A minibinder for the N-terminal domain of a MutS-like protein

The surface we want to cover is built from a few strands and the loops beside them. On the target, Ile26, Phe27 and Pro59 form a hydrophobic patch. To one side lie Asn29, Lys45, Thr47 and Lys55, and to the other a loop running through Leu60, Ser61 and Ala62 toward the helix that bears Tyr66. The target is a DNA mismatch repair protein MutS-like N-terminal domain-containing protein from Bacillota.

Target sequence: MSKLLIQYEELKKKNSKKIYIFKVGIFYNILNEDARLVSKEIGLKLTDLSPELIKCGFPLSALEKYTNLLSEHHIEFEVVSNPASSPQNTSYDNIIKEIQGLDLNNTTCKEAFDILYNIQQKIKNIQ

Our starting binder, 77 residues long: SDPVARLSREERKAVVREYIRAEYAANGYNLEDPNDPFYLGPDGEPDYSNPANASVWRDMTPAQRRASLRRLRRRLQ

The two are predicted to dock like this:
Amino acid sequence: MSKLLIQYEELKKKNSKKIYIFKVGIFYNILNEDARLVSKEIGLKLTDLSPELIKCGFPLSALEKYTNLLSEHHIEFEVVSNPASSPQNTSYDNIIKEIQGLDLNNTTCKEAFDILYNIQQKIKNIQ
Amino acid sequence: SDPVARLSREERKAVVREYIRAEYAANGYNLEDPNDPFYLGPDGEPDYSNPANASVWRDMTPAQRRASLRRLRRRLQ
Repeated sequence: MSKLLIQYEELKKKNSKKIYIFKVGIFYNILNEDARLVSKEIGLKLTDLSPELIKCGFPLSALEKYTNLLSEHHIEFEVVSNPASSPQNTSYDNIIKEIQGLDLNNTTCKEAFDILYNIQQKIKNIQ
Repeated sequence: SDPVARLSREERKAVVREYIRAEYAANGYNLEDPNDPFYLGPDGEPDYSNPANASVWRDMTPAQRRASLRRLRRRLQ
């Protein structure tokens, strides 16, 4: 199960009356039961990706148009500010924190090389 | 060397356009179909004055850029 689907389910547990809109690439995506509602009300195409995942969406460039349509249909929505699009995001966040915590003024060249090598290995294991 | 790093400005635009086309196709839309709600018109170009389209190259990963270039080359065959 993708982290995006898990995040969606957690959000729906907190407030099931609001639909949740996730940025994925150049599209805003709406998932599962939210997708069924939005497709029915405003006509966006449903896409079946797996037995447990359906979606609909619109391009980033059309955000104002579709959020206006949702409001016109009295549909409460939230554009999720930190979408979890894959497990990779969490692993990369940890790597970014490691880099941000480096004190290069107090790091020898050998230490810096070893740190960078380890970071490269971590990134390879994610990919 | 990275084949994407040596692209001309016009080649980069073509890679971006192919990426956009493929992303719309993955979402069930055909930008080349006049009946599609997102049809780009007879000129077939995204509106690059829109910031959401203008940032696409910057926001693509290297893997996405390479995949888009490969798809573009296959379509031109």

All structures and binding outcomes here are computed, and none has been tested by experiment.

The binder's first helix does much of the initial work. Its Ile20, Glu23 and Tyr24 gather around target Ile26, and Tyr24 also reaches target Phe27 and Pro59. Binder Asn27 and Tyr29 lean on target Phe27, while binder Phe38, Asn50 and Ala52 cover the side from target Pro59 to Tyr66. Each candidate carries swaps in the binder and is compared with the parent, the best design so far.

1. We begin with Tyr19→Asn in the first helix and Asn53→Asp in the second, and the candidate scores below the parent. Tyr19 grazes target Gly25 and Ile26, and Asn53 grazes target Ser61, but neither replacement holds a contact. The binder shifts, its Arg66 forming a salt bridge with target Glu111 and its Arg70 a hydrogen bond to the backbone of target Asn106. These gains apparently fail to offset what is lost.

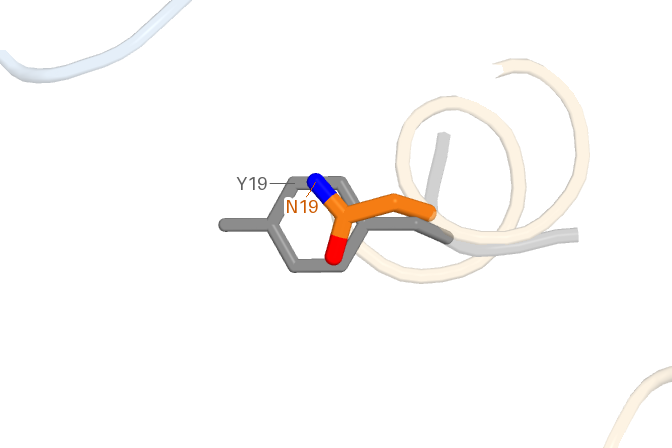
Tyr19→Asn, with the old binder laid onto the new pose and no target residue near enough to draw; close-ups show the old side chain in gray, the new in orange and target residues in blue. The close-ups each come from a single predicted structure, whose polar contacts are dashed; the description keeps to bonds found in a majority of the models.

2. Next, Glu23→Asp is paired with Asn53→Asp. Predicted affinity falls sharply. In the parent, Glu23 lies against target Ile26, whereas the candidate cannot be placed reliably on the target. Aspartate keeps the charge but is one methylene shorter, so reach may matter, although the second swap could share the blame.

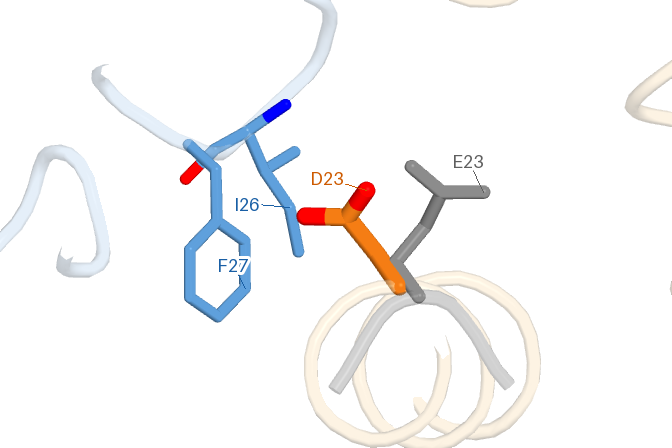
Glu23→Asp laid onto the parent's pose, beside target Ile26 and Phe27.

3. Phe38→Trp in a loop and Ala52→Val in the second helix are together predicted to be advantageous. The ring at 38 keeps target Pro59 and trades target Tyr66 for Ala62. Valine keeps target Leu60 and trades target Ser61 for Ile26. Both larger side chains plausibly cover the hydrophobic patch more fully, though we cannot divide the credit. This candidate becomes the parent.

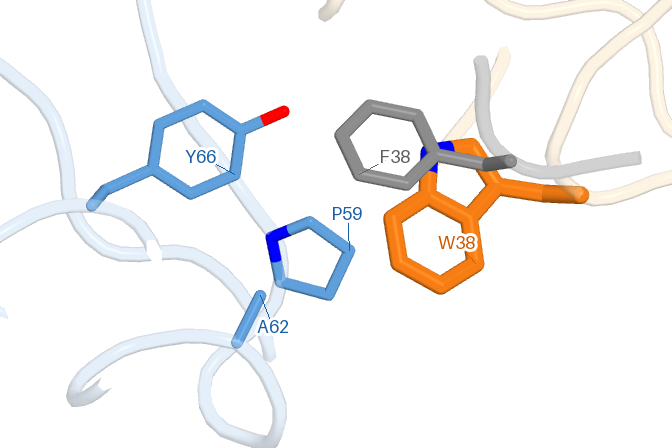
Phe38→Trp with target Pro59, Ala62 and Tyr66.

4. With Val56→Thr in the second helix and Ala63→Glu in the third, the candidate scores far below the parent. The binder adopts a different pose, in which position 56 brushes target Lys65 instead of Ile26. Position 63 has no lasting contact before or after. A hydroxyl near the hydrophobic patch may be unwelcome, or the new charge may favor another arrangement.

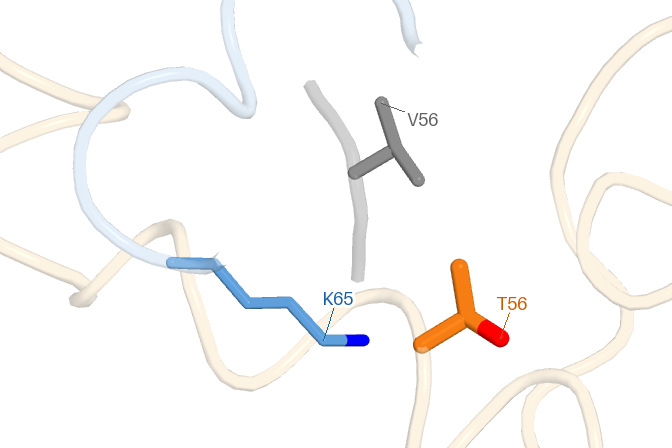
Val56→Thr near target Lys65, with the old binder laid onto the new pose.

5. Now take Tyr24→Lys and Ala26→Ser, both in the first helix. The pair is predicted to be severely damaging. The parent's Tyr24 spans target Ile26, Phe27 and Pro59, and the backbone of its Ala26 hydrogen-bonds to target Thr47. No convincing complex emerges for the candidate. A flexible, charged lysine seems a poor substitute for a ring on this patch, though serine may contribute too.

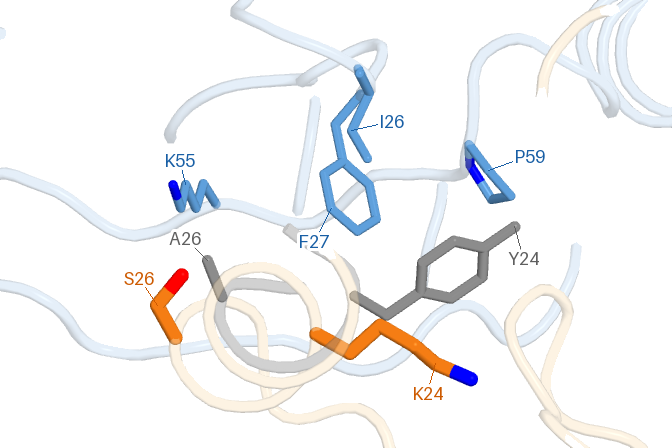
Tyr24→Lys and Ala26→Ser with target Ile26, Phe27, Lys55 and Pro59.

6. Glu23→Ala comes with Val56→Ile, and predicted affinity falls a long way. In this parent, Glu23 rests against target Ile26 and Phe27, and Val56 just reaches that same isoleucine. The candidate's placement is too uncertain to give new contacts. Alanine would remove most of the packing at 23, while the extra carbon at 56 might crowd its neighbors.

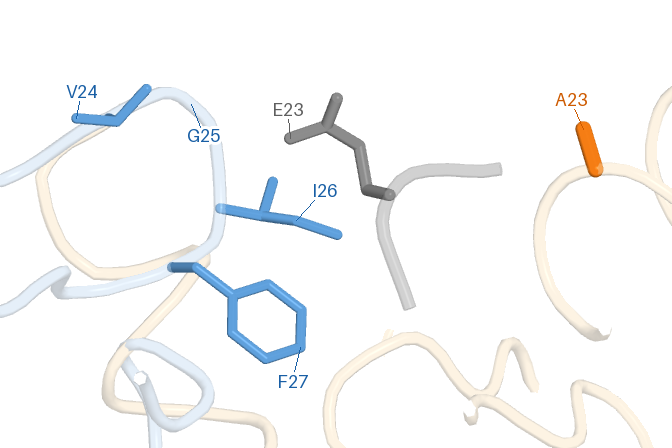
Glu23→Ala laid onto the parent's pose, with target Val24, Gly25, Ile26 and Phe27.

7. The candidate carrying Tyr24→Ile and Ala63→Thr scores far below the parent. It has no dependable binding position. Since Ala63 makes no steady contact, suspicion falls on position 24. Isoleucine is hydrophobic, but its short, branched shape probably cannot bridge target Ile26, Phe27 and Pro59 as a flat ring does.

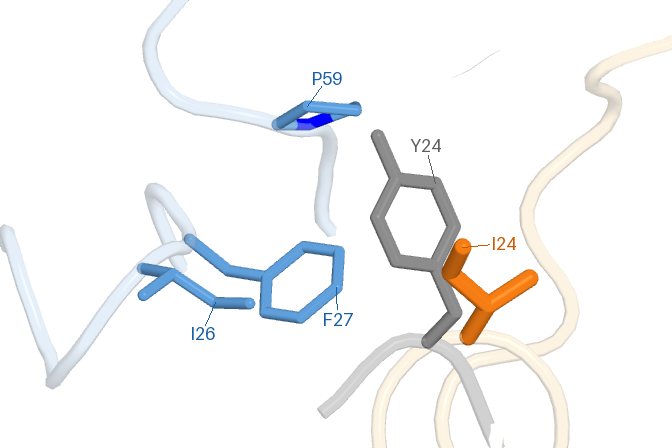
Tyr24→Ile with target Ile26, Phe27 and Pro59.

8. What about Tyr24→Phe with Tyr29→Thr in the following loop? Predicted affinity falls steeply. Both tyrosines touch target Phe27 in the parent, and without them the model settles on no clear arrangement. We have removed a hydroxyl at 24 and a ring at 29, and either loss, or both, could be responsible.

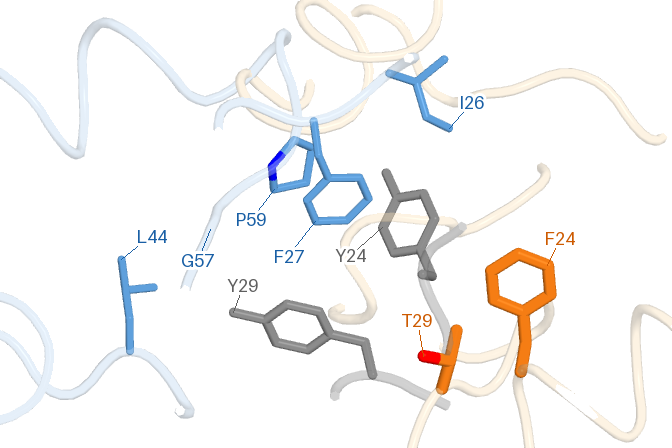
Tyr24→Phe and Tyr29→Thr laid onto the parent's pose, with target Ile26, Phe27, Leu44, Gly57 and Pro59.

9. Ala63→Val alone is predicted to be tolerated, scoring about level with the parent. Neither side chain keeps a contact with the target, so the added bulk presumably has little to act on. The parent stays, with its alanine.

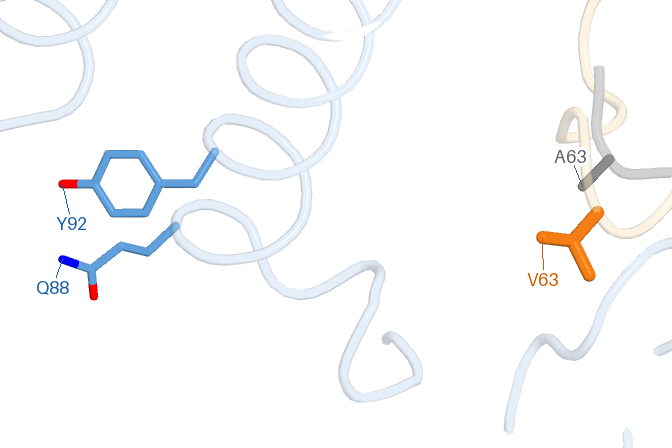
Ala63→Val with target Gln88 and Tyr92.

10. Combine Asn27→Gln in the first helix with Ala63→Val, and the result is predicted to be highly damaging. The parent's Asn27 sits against target Phe27 and hydrogen-bonds to target Asn29 and Lys55, while the candidate finds no reliable pose. Because the valine is tolerated alone, the evidence points to glutamine. Its extra methylene probably carries the amide past its partners.

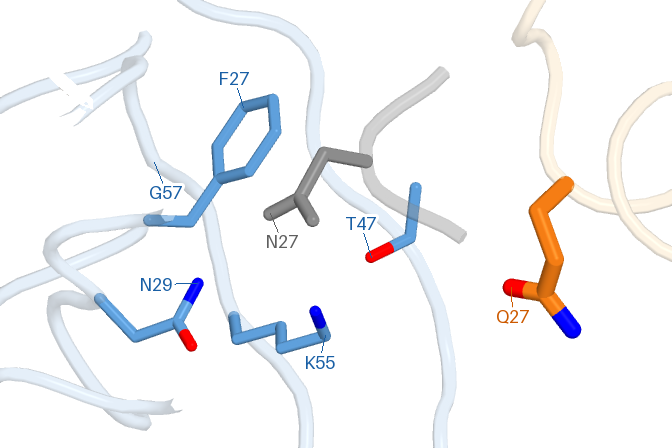
Asn27→Gln laid onto the parent's pose, with target Phe27, Asn29, Thr47, Lys55 and Gly57.

11. With Ala26→Gly in the first helix and Asn50→Asp in a loop, predicted affinity rises. The binder shifts, and position 26 gives up its backbone hydrogen bond to target Thr47, now only skimming target Thr47 and Lys55. Meanwhile Asp50 hydrogen-bonds to target Ser61, which the asparagine merely approaches. A carboxylate is a good acceptor for serine and may explain the gain, but glycine could also help the helix settle. Both swaps are carried forward.

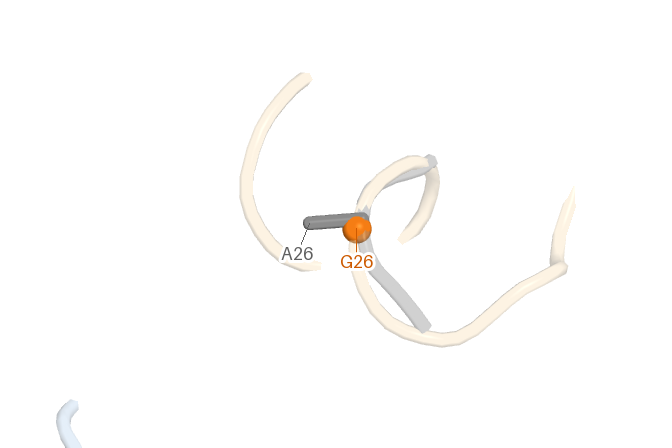
Ala26→Gly, with the old binder laid onto the new pose and no target residue close enough to show.

12. Tyr29→Phe by itself leaves predicted affinity about the same. The pose moves, yet phenylalanine still lies against target Phe27. This suggests that the ring does most of the work here and the hydroxyl is dispensable. We keep the parent and its tyrosine.

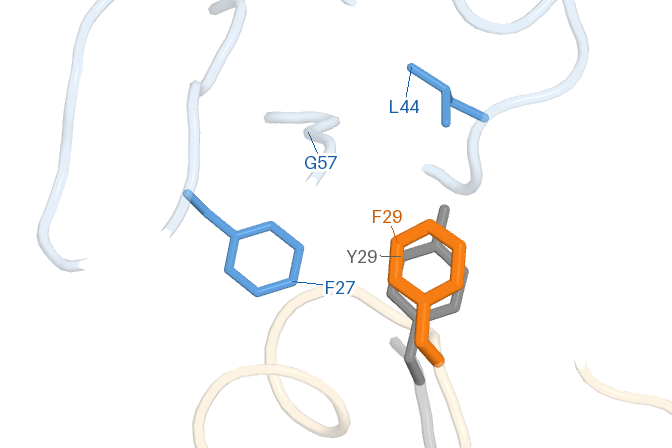
Tyr29→Phe with target Phe27, Leu44 and Gly57.

13. Tyr24→Leu, joined by Asp59→His in the second helix, scores far below the parent. Binder Asp59 has no stable contact to lose, whereas Tyr24 covers target Ile26, Phe27 and Pro59. The candidate yields no trustworthy complex. The missing ring is the likelier cause, though this pair cannot establish that.

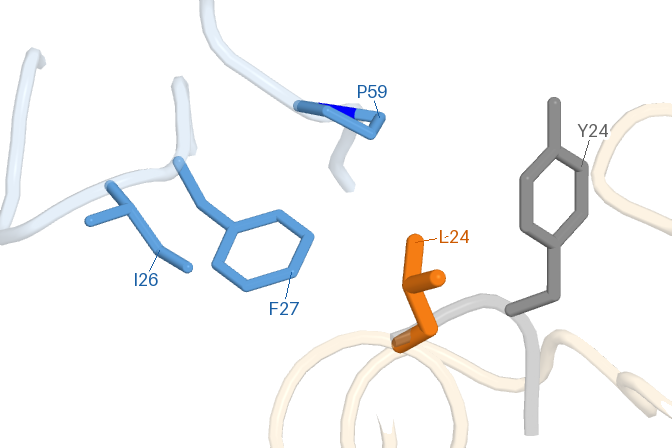
Tyr24→Leu, from the double swap, with target Ile26, Phe27 and Pro59.

14. Here is Tyr24→Leu alone, and predicted affinity again falls sharply. The binder's placement is once more unresolved, so this swap is sufficient for the loss without histidine at 59. Hydrophobicity alone seems inadequate for spanning target Ile26, Phe27 and Pro59, and leucine lacks tyrosine's length, flat face and hydroxyl.

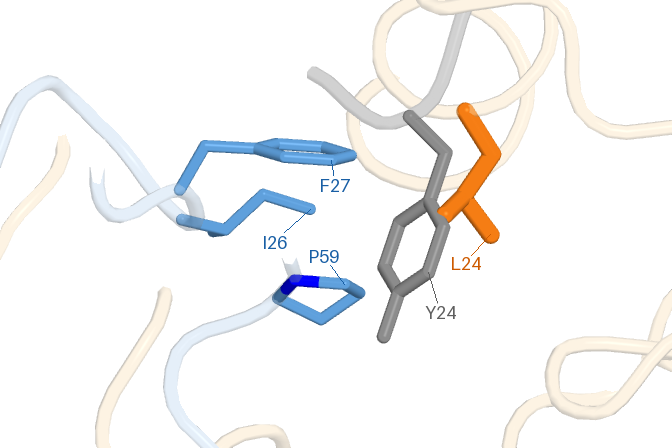
Tyr24→Leu as a single swap, with target Ile26, Phe27 and Pro59.

15. Tyr24→Trp and Trp38→Tyr, taken together, are predicted to be damaging. In a shifted pose, Trp24 holds target Phe27 and Pro59 but loses target Ile26. Tyr38 gives up target Pro59 and Ala62 for a glancing touch on target Tyr66. An aromatic ring at 24 may preserve part of the fit, but both positions lose packing, and we cannot separate their costs.

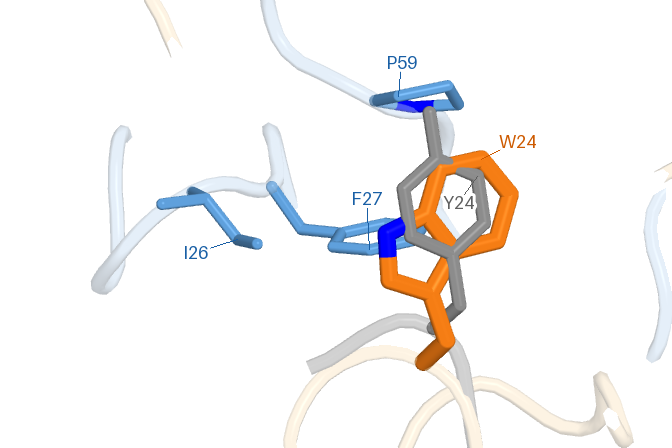
Tyr24→Trp with target Ile26, Phe27 and Pro59.

16. The loop swap Leu40→Ala scores above the parent. The pose shifts, but neither leucine nor alanine makes a steady contact with the target, so the contacts do not explain the gain. An indirect effect on the loop carrying binder Trp38 is one possibility. The swap is kept.

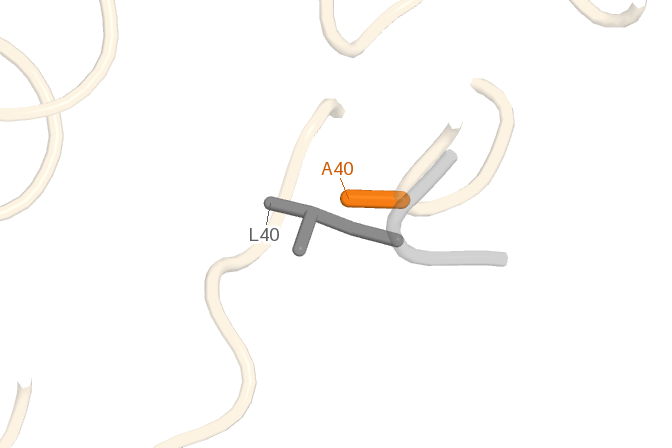
Leu40→Ala, with no target residue near enough to draw.

That last candidate is the best overall. It carries Ala26→Gly, Phe38→Trp, Leu40→Ala, Asn50→Asp and Ala52→Val, scores far above the starting design, and has a confidently predicted interface.

Final sequence: SDPVARLSREERKAVVREYIRAEYAGNGYNLEDPNDPWYAGPDGEPDYSDPVNASVWRDMTPAQRRASLRRLRRRLQ

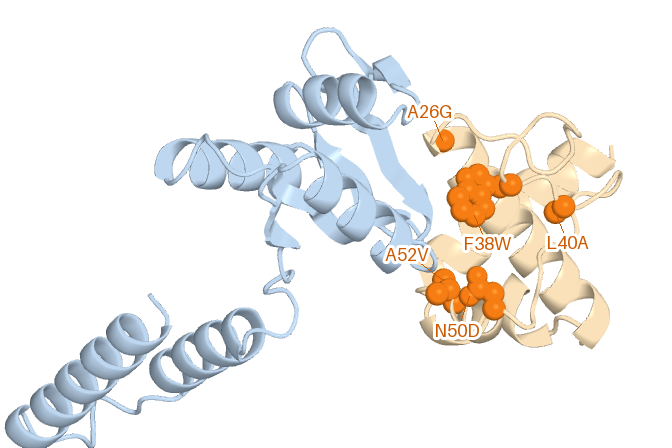
The whole final complex, with the target in pale blue, the binder in pale orange and the side chains that differ from the start as orange spheres.

So what does this target want? The predictions favor a helix that surrounds target Ile26 and Phe27, with binder Tyr24 spanning both and reaching target Pro59. Beside it, binder Ile20 supplies hydrophobic packing, and Glu23 is long enough both to pack and to hydrogen-bond to the backbone of target Ile26. Binder position 27 suits the short amide of asparagine, bonded to target Asn29, and the backbone of binder Gly28 bonds to target Lys45. At binder position 29, tyrosine and phenylalanine serve about equally, although the tyrosine also bonds to the backbone of target Gly57 in the final model.

Around that center, the predictions favor binder Trp38 over target Pro59 and Ala62, Val52 against target Ile26 and Leu60, and Asp50 as an acceptor for target Ser61, along with glycine at 26, each supported only as half of a pair. They also prefer alanine to leucine at binder position 40, outside the contacts. Above all, they argue against aliphatic or charged replacements for Tyr24 and against lengthening Asn27. On the less certain evidence of paired swaps, they also discourage shortening Glu23, removing the ring at 29 or making Val56 polar.